# Fitting a helical minibinder to a bacterial DUF2203 family protein

The binder covers a surface of a bacterial DUF2203 family protein where helices meet several loops and nearby strands. Hydrophobic and aromatic side chains lie there among charged ones. Every structure and outcome described here is a computed prediction, with no binding experiment behind it.

Target sequence: MPRRHFTPKQANRTLPLVRRIAADILAAGDELRSLGETPPAESVQALRQRIRDLMDELESIGCSWRDWDFETGLVDFPARIDGRPVLLCWRSDEETITWYHTPEGGYAARRPIPADLL

Starting binder, 68 residues: NNKSAKEVLIIIIIIVLQIIQQLAERLKNSSSGGDREERERLEHEMPEALRHLEALLRALERLEERDQ

Here is the predicted structure of the unmutated complex.
């Protein structure tokens, strides 16, 4: 099944929903890090399931969670710029989506989205 | 403490393994589909997920060494 592509404007219109899901994932990450020495197995399983469900929710919207430490929140949105497939890149401490990168270059090579596309 | 950090790390490793499982199934399904762009994206995502897993396993190994 083909994956949804976003324009930068569409991704930014979707961002309020994505931000809420990301906040829930990060809260679950905080809860994970505050587990005691011998947490109940049921509590651990529930927390894992919650994180999986939230990540699946992002996928159903068409974007992907990319922070597997669950500390910062990094979400990629499939897009095209100048006819080339790219990923719009949002970090949860950023007010809007203004960066992109190629799949090959990753987060470290992200570049500003041209202003006329925002 | 090391014991809590190790437990958290193991939980994260399990989650990443589940992500890798899902990517592998999507790659298998995309080979019979026709979505070349989806397949190419997944072919880039799988090595990234595997590198994250390797980093997590090395972190766990360091914690295990401190327990000895």

Each variant is made from the current lead, the best design so far, and compared with it. Its mutations carry forward only if it becomes the lead.

## Helix 2 and the target's loops

Binder Glu48 forms a salt bridge with target Arg66, and binder Ala49 rests against target Trp68. What does E48D+A49V do?

Result: The variant scores level with the starting design and is set aside. Binder Val49 still meets Trp68, but the shorter Asp48 loses the salt bridge, while binder Arg41 gains contact with target Pro78. The bridge may be dispensable, or the changes may offset each other.

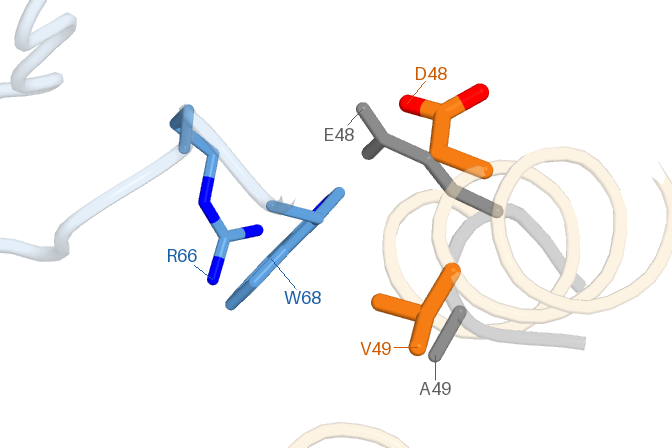
E48D+A49V beside target Arg66 and Trp68, with old side chains in gray, new ones in orange and target residues in blue. The close-ups each come from a single predicted structure, whose polar contacts are dashed; some don't hold up in repeat predictions, and the text doesn't count them.

Binder Glu38 grazes target Arg3, and binder His44 lies against target Pro103 and Glu104. How does E38D+H44Y fare?

Result: Predicted binding is about the same, and neither mutation is kept. Asp38 settles against Arg3, and Tyr44 covers the same loop residues as the histidine, suggesting that either ring serves.

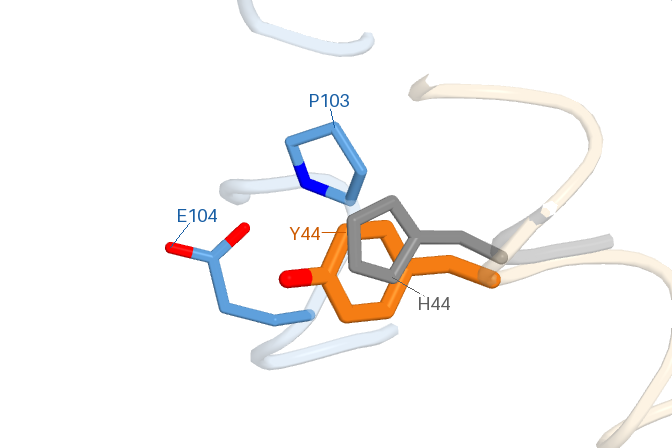
H44Y beside target Pro103 and Glu104.

## The target's helices and the loops around them

Binder Ile11, in helix 1, sits against target Leu32, Val44 and Arg48. What follows from I11V?

Result: This mutation is predicted to improve binding, and the variant becomes the current lead. Val11 keeps Leu32 and Arg48 but lets go of Val44. A smaller hydrophobic side chain may let the helix seat more comfortably, though the contacts alone do not explain the gain.

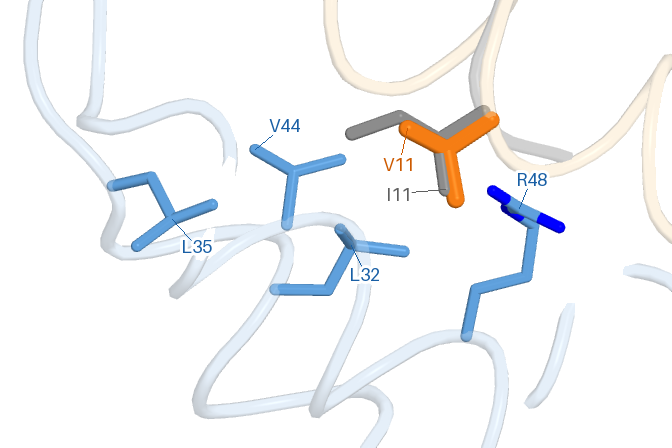
I11V among target Leu32, Leu35, Val44 and Arg48.

Binder Ile15 nestles against target Arg48, Ile51 and Phe70, while binder Gln18 only brushes target Arg48 and Arg52. What is the effect of I15K+Q18D?

Result: The variant scores far below the current lead, and the binder cannot be placed reliably. Putting a charged lysine into a hydrophobic patch is a likely cause, but this variant does not separate the mutations.

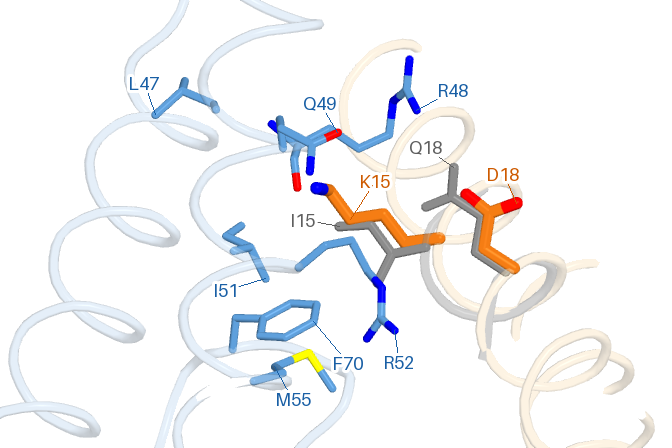
I15K+Q18D laid onto the earlier design's pose, near target Arg48, Ile51, Arg52 and Phe70.

Binder Gln18 thus remains at the fringe of target Arg48 and Arg52. What about Q18E alone?

Result: Predicted binding hardly moves, so glutamine stays. Glu18 forms salt bridges with both arginines, but the cost of taking water away from the charges may cancel their attraction.

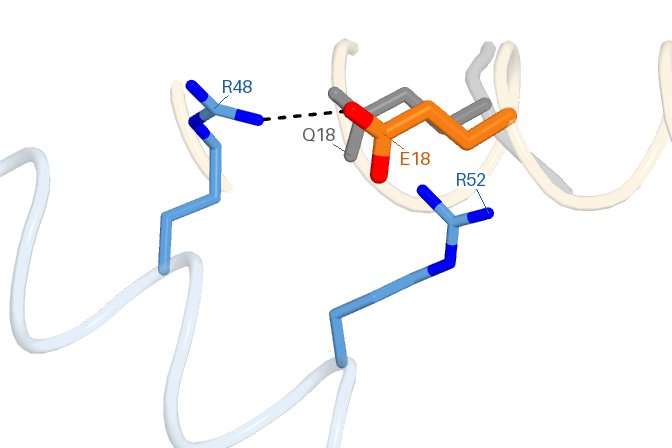
Q18E beside target Arg48 and Arg52.

In helix 2, binder Glu38 makes only glancing contact with target Arg3. How does E38Q compare?

Result: It scores alongside the current lead and is not retained. Gln38 has no lasting target contact. Elsewhere, binder Asp35 pairs with target Arg4, binder Arg41 meets target Pro78, and binder Arg26 and Arg41 no longer sit close to the like charge of Arg3, all without a net benefit.

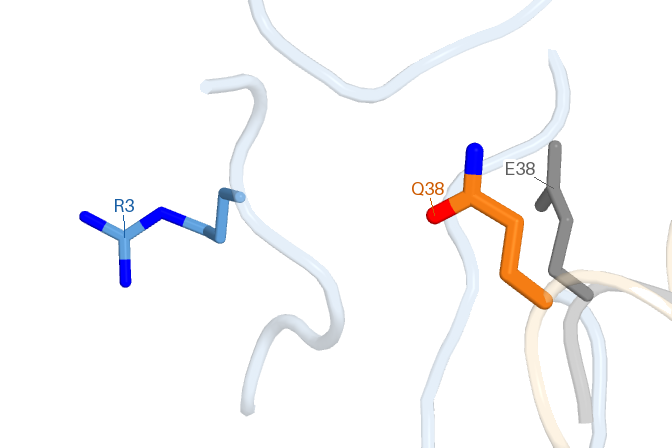
E38Q beside target Arg3.

Binder Val11 touches target Leu32 and Arg48. What happens with V11E?

Result: Binding is predicted to be severely impaired, and no dependable arrangement of the complex emerges. Despite the nearby arginine, this position probably needs nonpolar contact with the leucine and the hydrocarbon part of the arginine's side chain.

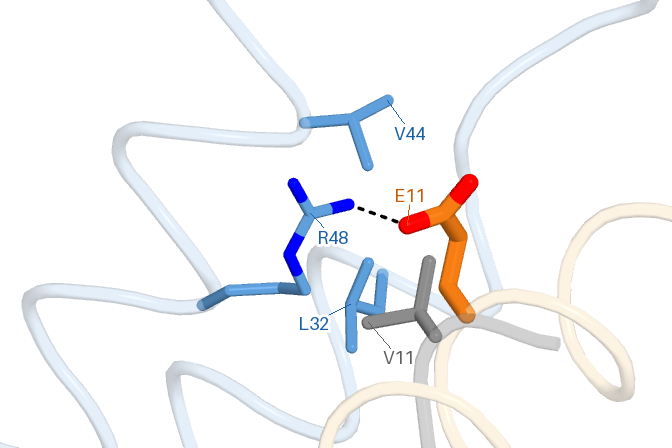
V11E among target Leu32, Val44 and Arg48.

Binder Ala49 presents its methyl group to target Trp68. Where does A49Q land?

Result: It scores far below the current lead, leaving the binder's position uncertain. Valine is tolerated here in E48D+A49V, so glutamine may be too long or too polar for the space beside the tryptophan.

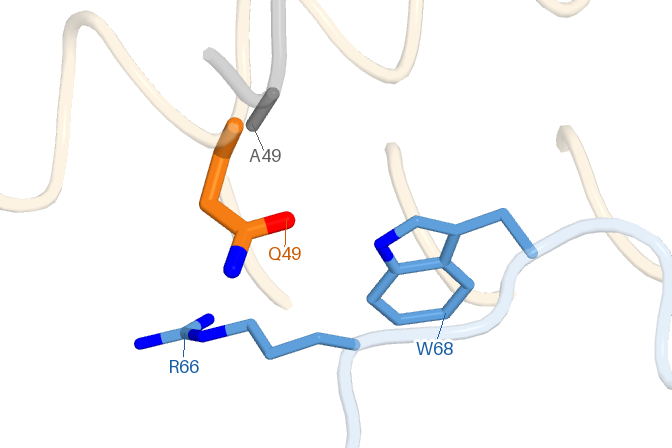
A49Q beside target Arg66 and Trp68.

Binder Ile12 now just skims target Leu32, Trp68 and Asp69, while binder Ile15 presses on target Arg48, Ile51 and Phe70. What does I12N+I15Y bring?

Result: The pair is predicted to impair binding greatly, and the binder finds no well-defined placement. Asparagine removes hydrophobic surface, and tyrosine adds bulk and a hydroxyl group. Either could be responsible.

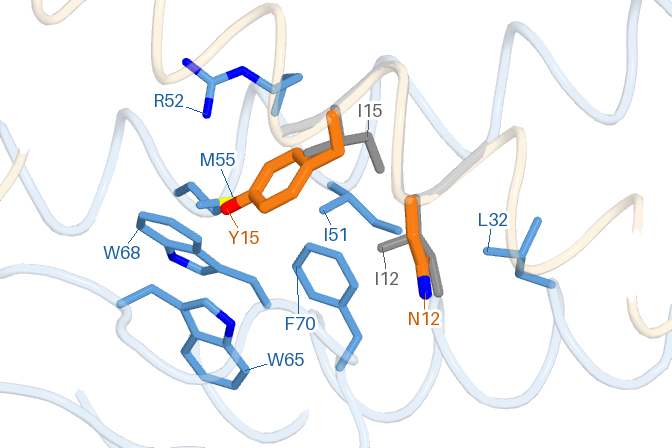
I12N+I15Y laid onto the earlier design's pose, near target Leu32, Ile51, Met55, Trp68 and Phe70.

What if E38M puts a nonpolar chain in place of binder Glu38, at the edge of target Arg3?

Result: The prediction is essentially unchanged, and the lead stands. Met38 holds no steady contact, and binder Arg26 is no longer close to Arg3. With aspartate, glutamine and methionine all tolerated, position 38 seems to contribute little.

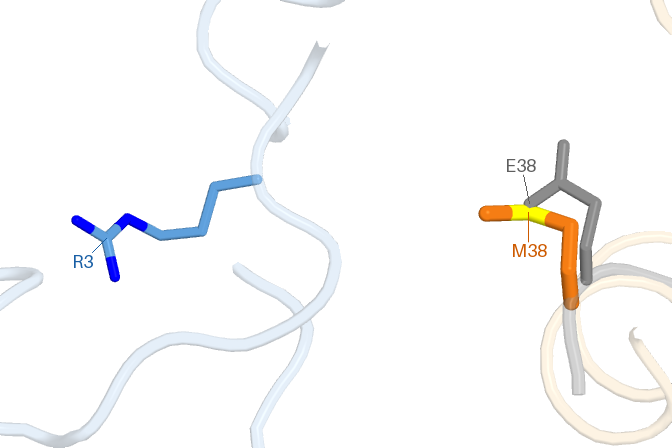
E38M beside target Arg3.

I15W offers a large aromatic ring where binder Ile15 meets target Arg48, Ile51 and Phe70. How does the design respond?

Result: The variant scores far below the current lead, with no trustworthy docking. Hydrophobic character alone is apparently insufficient. Together with the lysine and tyrosine variants, this suggests a site suited to a compact nonpolar side chain.

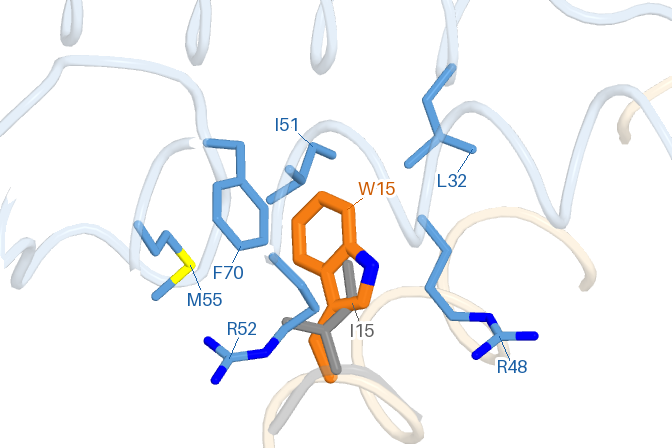
I15W laid onto the earlier design's pose, near target Leu32, Arg48, Ile51 and Phe70.

## Helix 2 beside target Trp68 and Pro103

Binder Leu56 has no consistent partner on the target. What does L56K change?

Result: The variant scores above the current lead and replaces it. Lys56 lies against target Trp68, hydrogen bonds to its backbone and forms a salt bridge with target Asp69. Its long chain and positive tip probably engage polar groups that leucine cannot use.

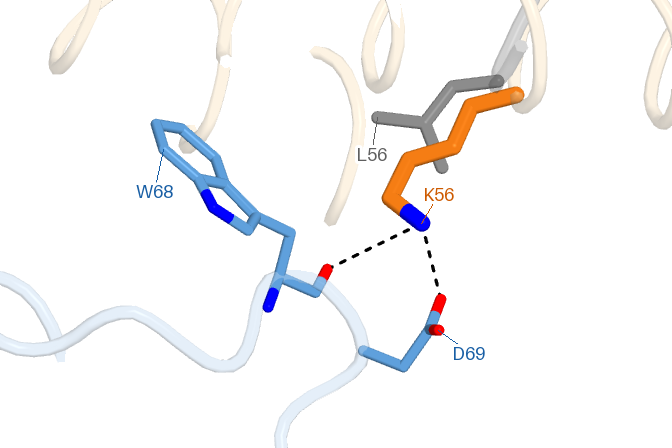
L56K beside target Trp68 and Asp69.

One helical turn away, binder His52 also leans on target Trp68. What comes of H52N?

Result: Predicted binding improves, and Asn52 joins Val11 and Lys56 in the lead. Asn52 still touches Trp68, while Lys56 stops packing against it and binder Glu7 gains a hydrogen bond to the backbone of target Thr38. The smaller side chain may allow the whole binder to shift slightly.

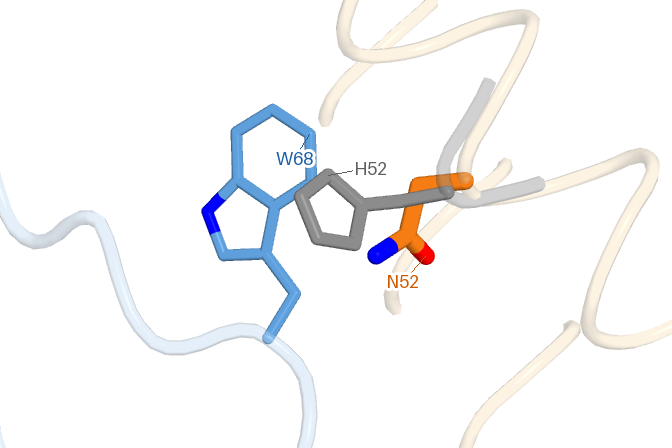
H52N beside target Trp68.

Binder His44 still rests on target Pro103 and Glu104. How does H44Y do by itself?

Result: It scores about even with the current lead, so histidine stays. Tyr44 keeps the same partners, which suggests that the larger ring finds nothing more to grip.

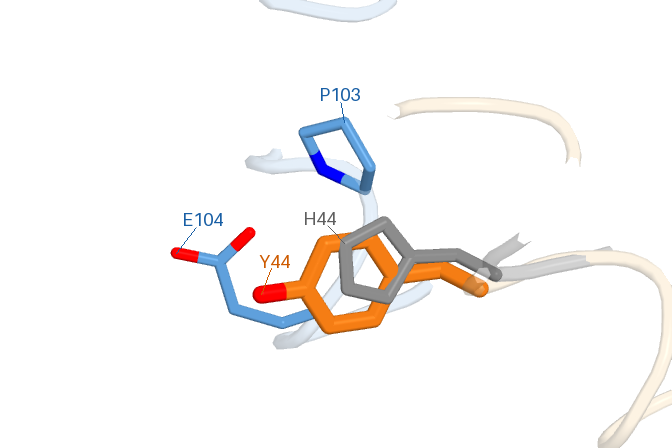
H44Y against target Pro103 and Glu104.

## Polar side chains along both binder helices

Near the start of helix 1, binder Lys3 lightly touches target Glu37 and Thr38. What does the charge reversal K3E do?

Result: It is predicted to impair binding sharply, and the complex has no reliable geometry. Repulsion from target Glu37 is plausible, although so faint an original contact does not fully explain so large an effect.

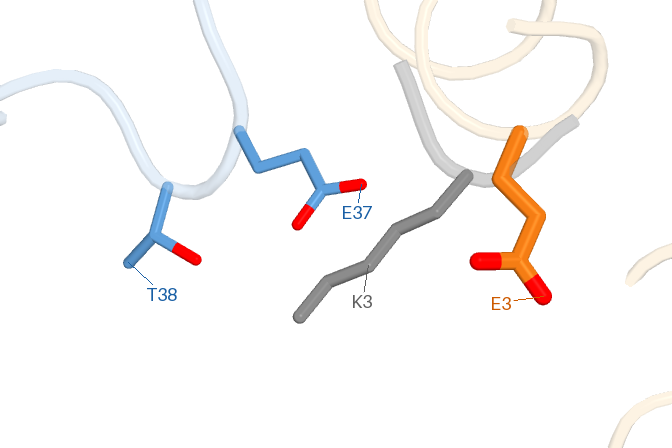
K3E laid onto the earlier design's pose, near target Glu37 and Thr38.

Binder Glu7 hydrogen bonds to the backbone of target Thr38, and binder Gln18 still brushes target Arg48 and Arg52. How does E7T+Q18D fare?

Result: The variant scores above the current lead, and both mutations carry forward. Thr7 hydrogen bonds to the backbone of target Glu37 and fits against that residue and target Pro39. Asp18 forms salt bridges with Arg48 and Arg52. Binder Lys3, Val11 and Ile15 gain packing with target Glu37, Leu35 and Leu32, respectively, while binder Asn1 loses a hydrogen bond to target Glu37 and binder Ile12 leaves Leu32.

Neither mutation can take the credit alone. Still, Asp18 is acceptable here, which points toward Lys15 as the trouble in I15K+Q18D.

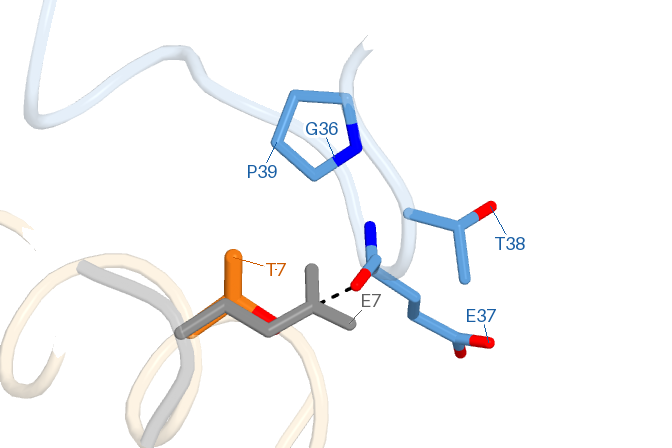
E7T beside target Gly36, Glu37, Thr38 and Pro39.

Binder Arg26 forms a salt bridge with target Glu59 and sits near the positive charge of target Arg3. What is the effect of R26A?

Result: Predicted binding holds steady, and arginine stays. Ala26 makes no stable target contact, so losing an attraction and a repulsion together may roughly balance out.

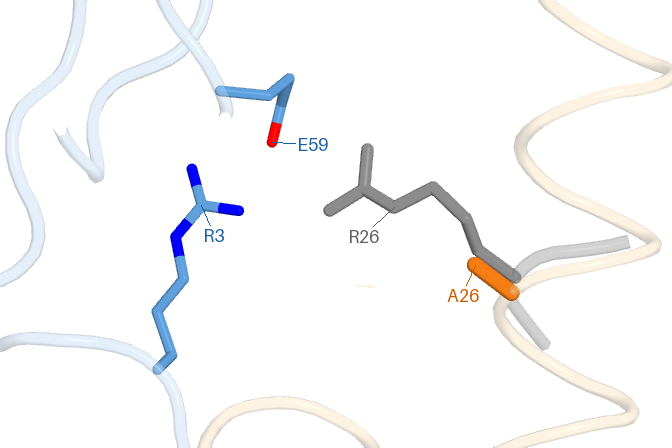
R26A near target Arg3 and Glu59.

Binder Lys56 bonds to the backbone of target Trp68 and pairs with target Asp69. With the other mutations now in place, what does the reversion K56L do?

Result: It scores below the current lead, which keeps its lysine. Leu56 again finds no lasting partner, supporting the idea that the lysine's polar contacts matter.

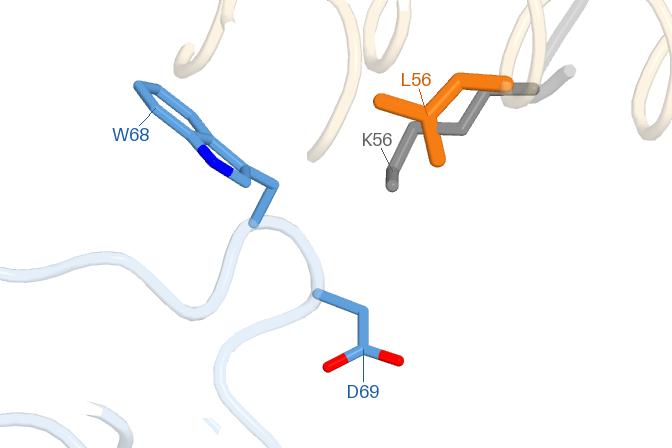
K56L beside target Trp68 and Asp69.

## The whole interface

The best design carries E7T+I11V+Q18D+H52N+L56K. It scores far above the starting binder, and its interface is predicted with confidence.

Final sequence: NNKSAKTVLIVIIIIVLDIIQQLAERLKNSSSGGDREERERLEHEMPEALRNLEAKLRALERLEERDQ

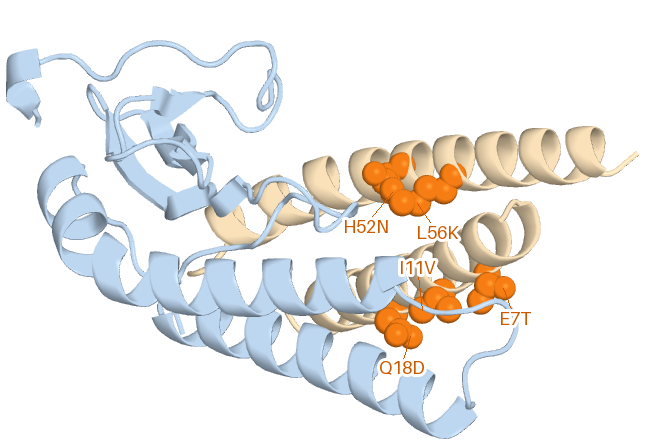
The whole final complex, with the target in pale blue, the binder in pale orange and side chains that differ from the start as orange spheres.

The predictions favor compact hydrophobic side chains on helix 1. Binder Val11 fits against target Leu32, Leu35 and Val44, and binder Ile15 against target Leu32, Arg48, Ile51 and Phe70. Around them, the favored arrangement keeps binder Lys3 near target Glu37 and combines Thr7, which bonds to that loop's backbone, with Asp18, which faces target Arg48 and Arg52.

On helix 2, the predictions favor a small nonpolar residue at position 49 and asparagine over histidine at 52, both against target Trp68, plus a lysine at 56 that reaches target Asp69. Binder positions 26, 38, 44 and 48 tolerate the substitutions tried, and an added salt bridge does not by itself ensure better predicted binding.

The changes to avoid, by these predictions, are a negative charge at binder position 3 or 11, glutamine at 49, leucine at 56, and a bulky ring or, probably, a charge at 15.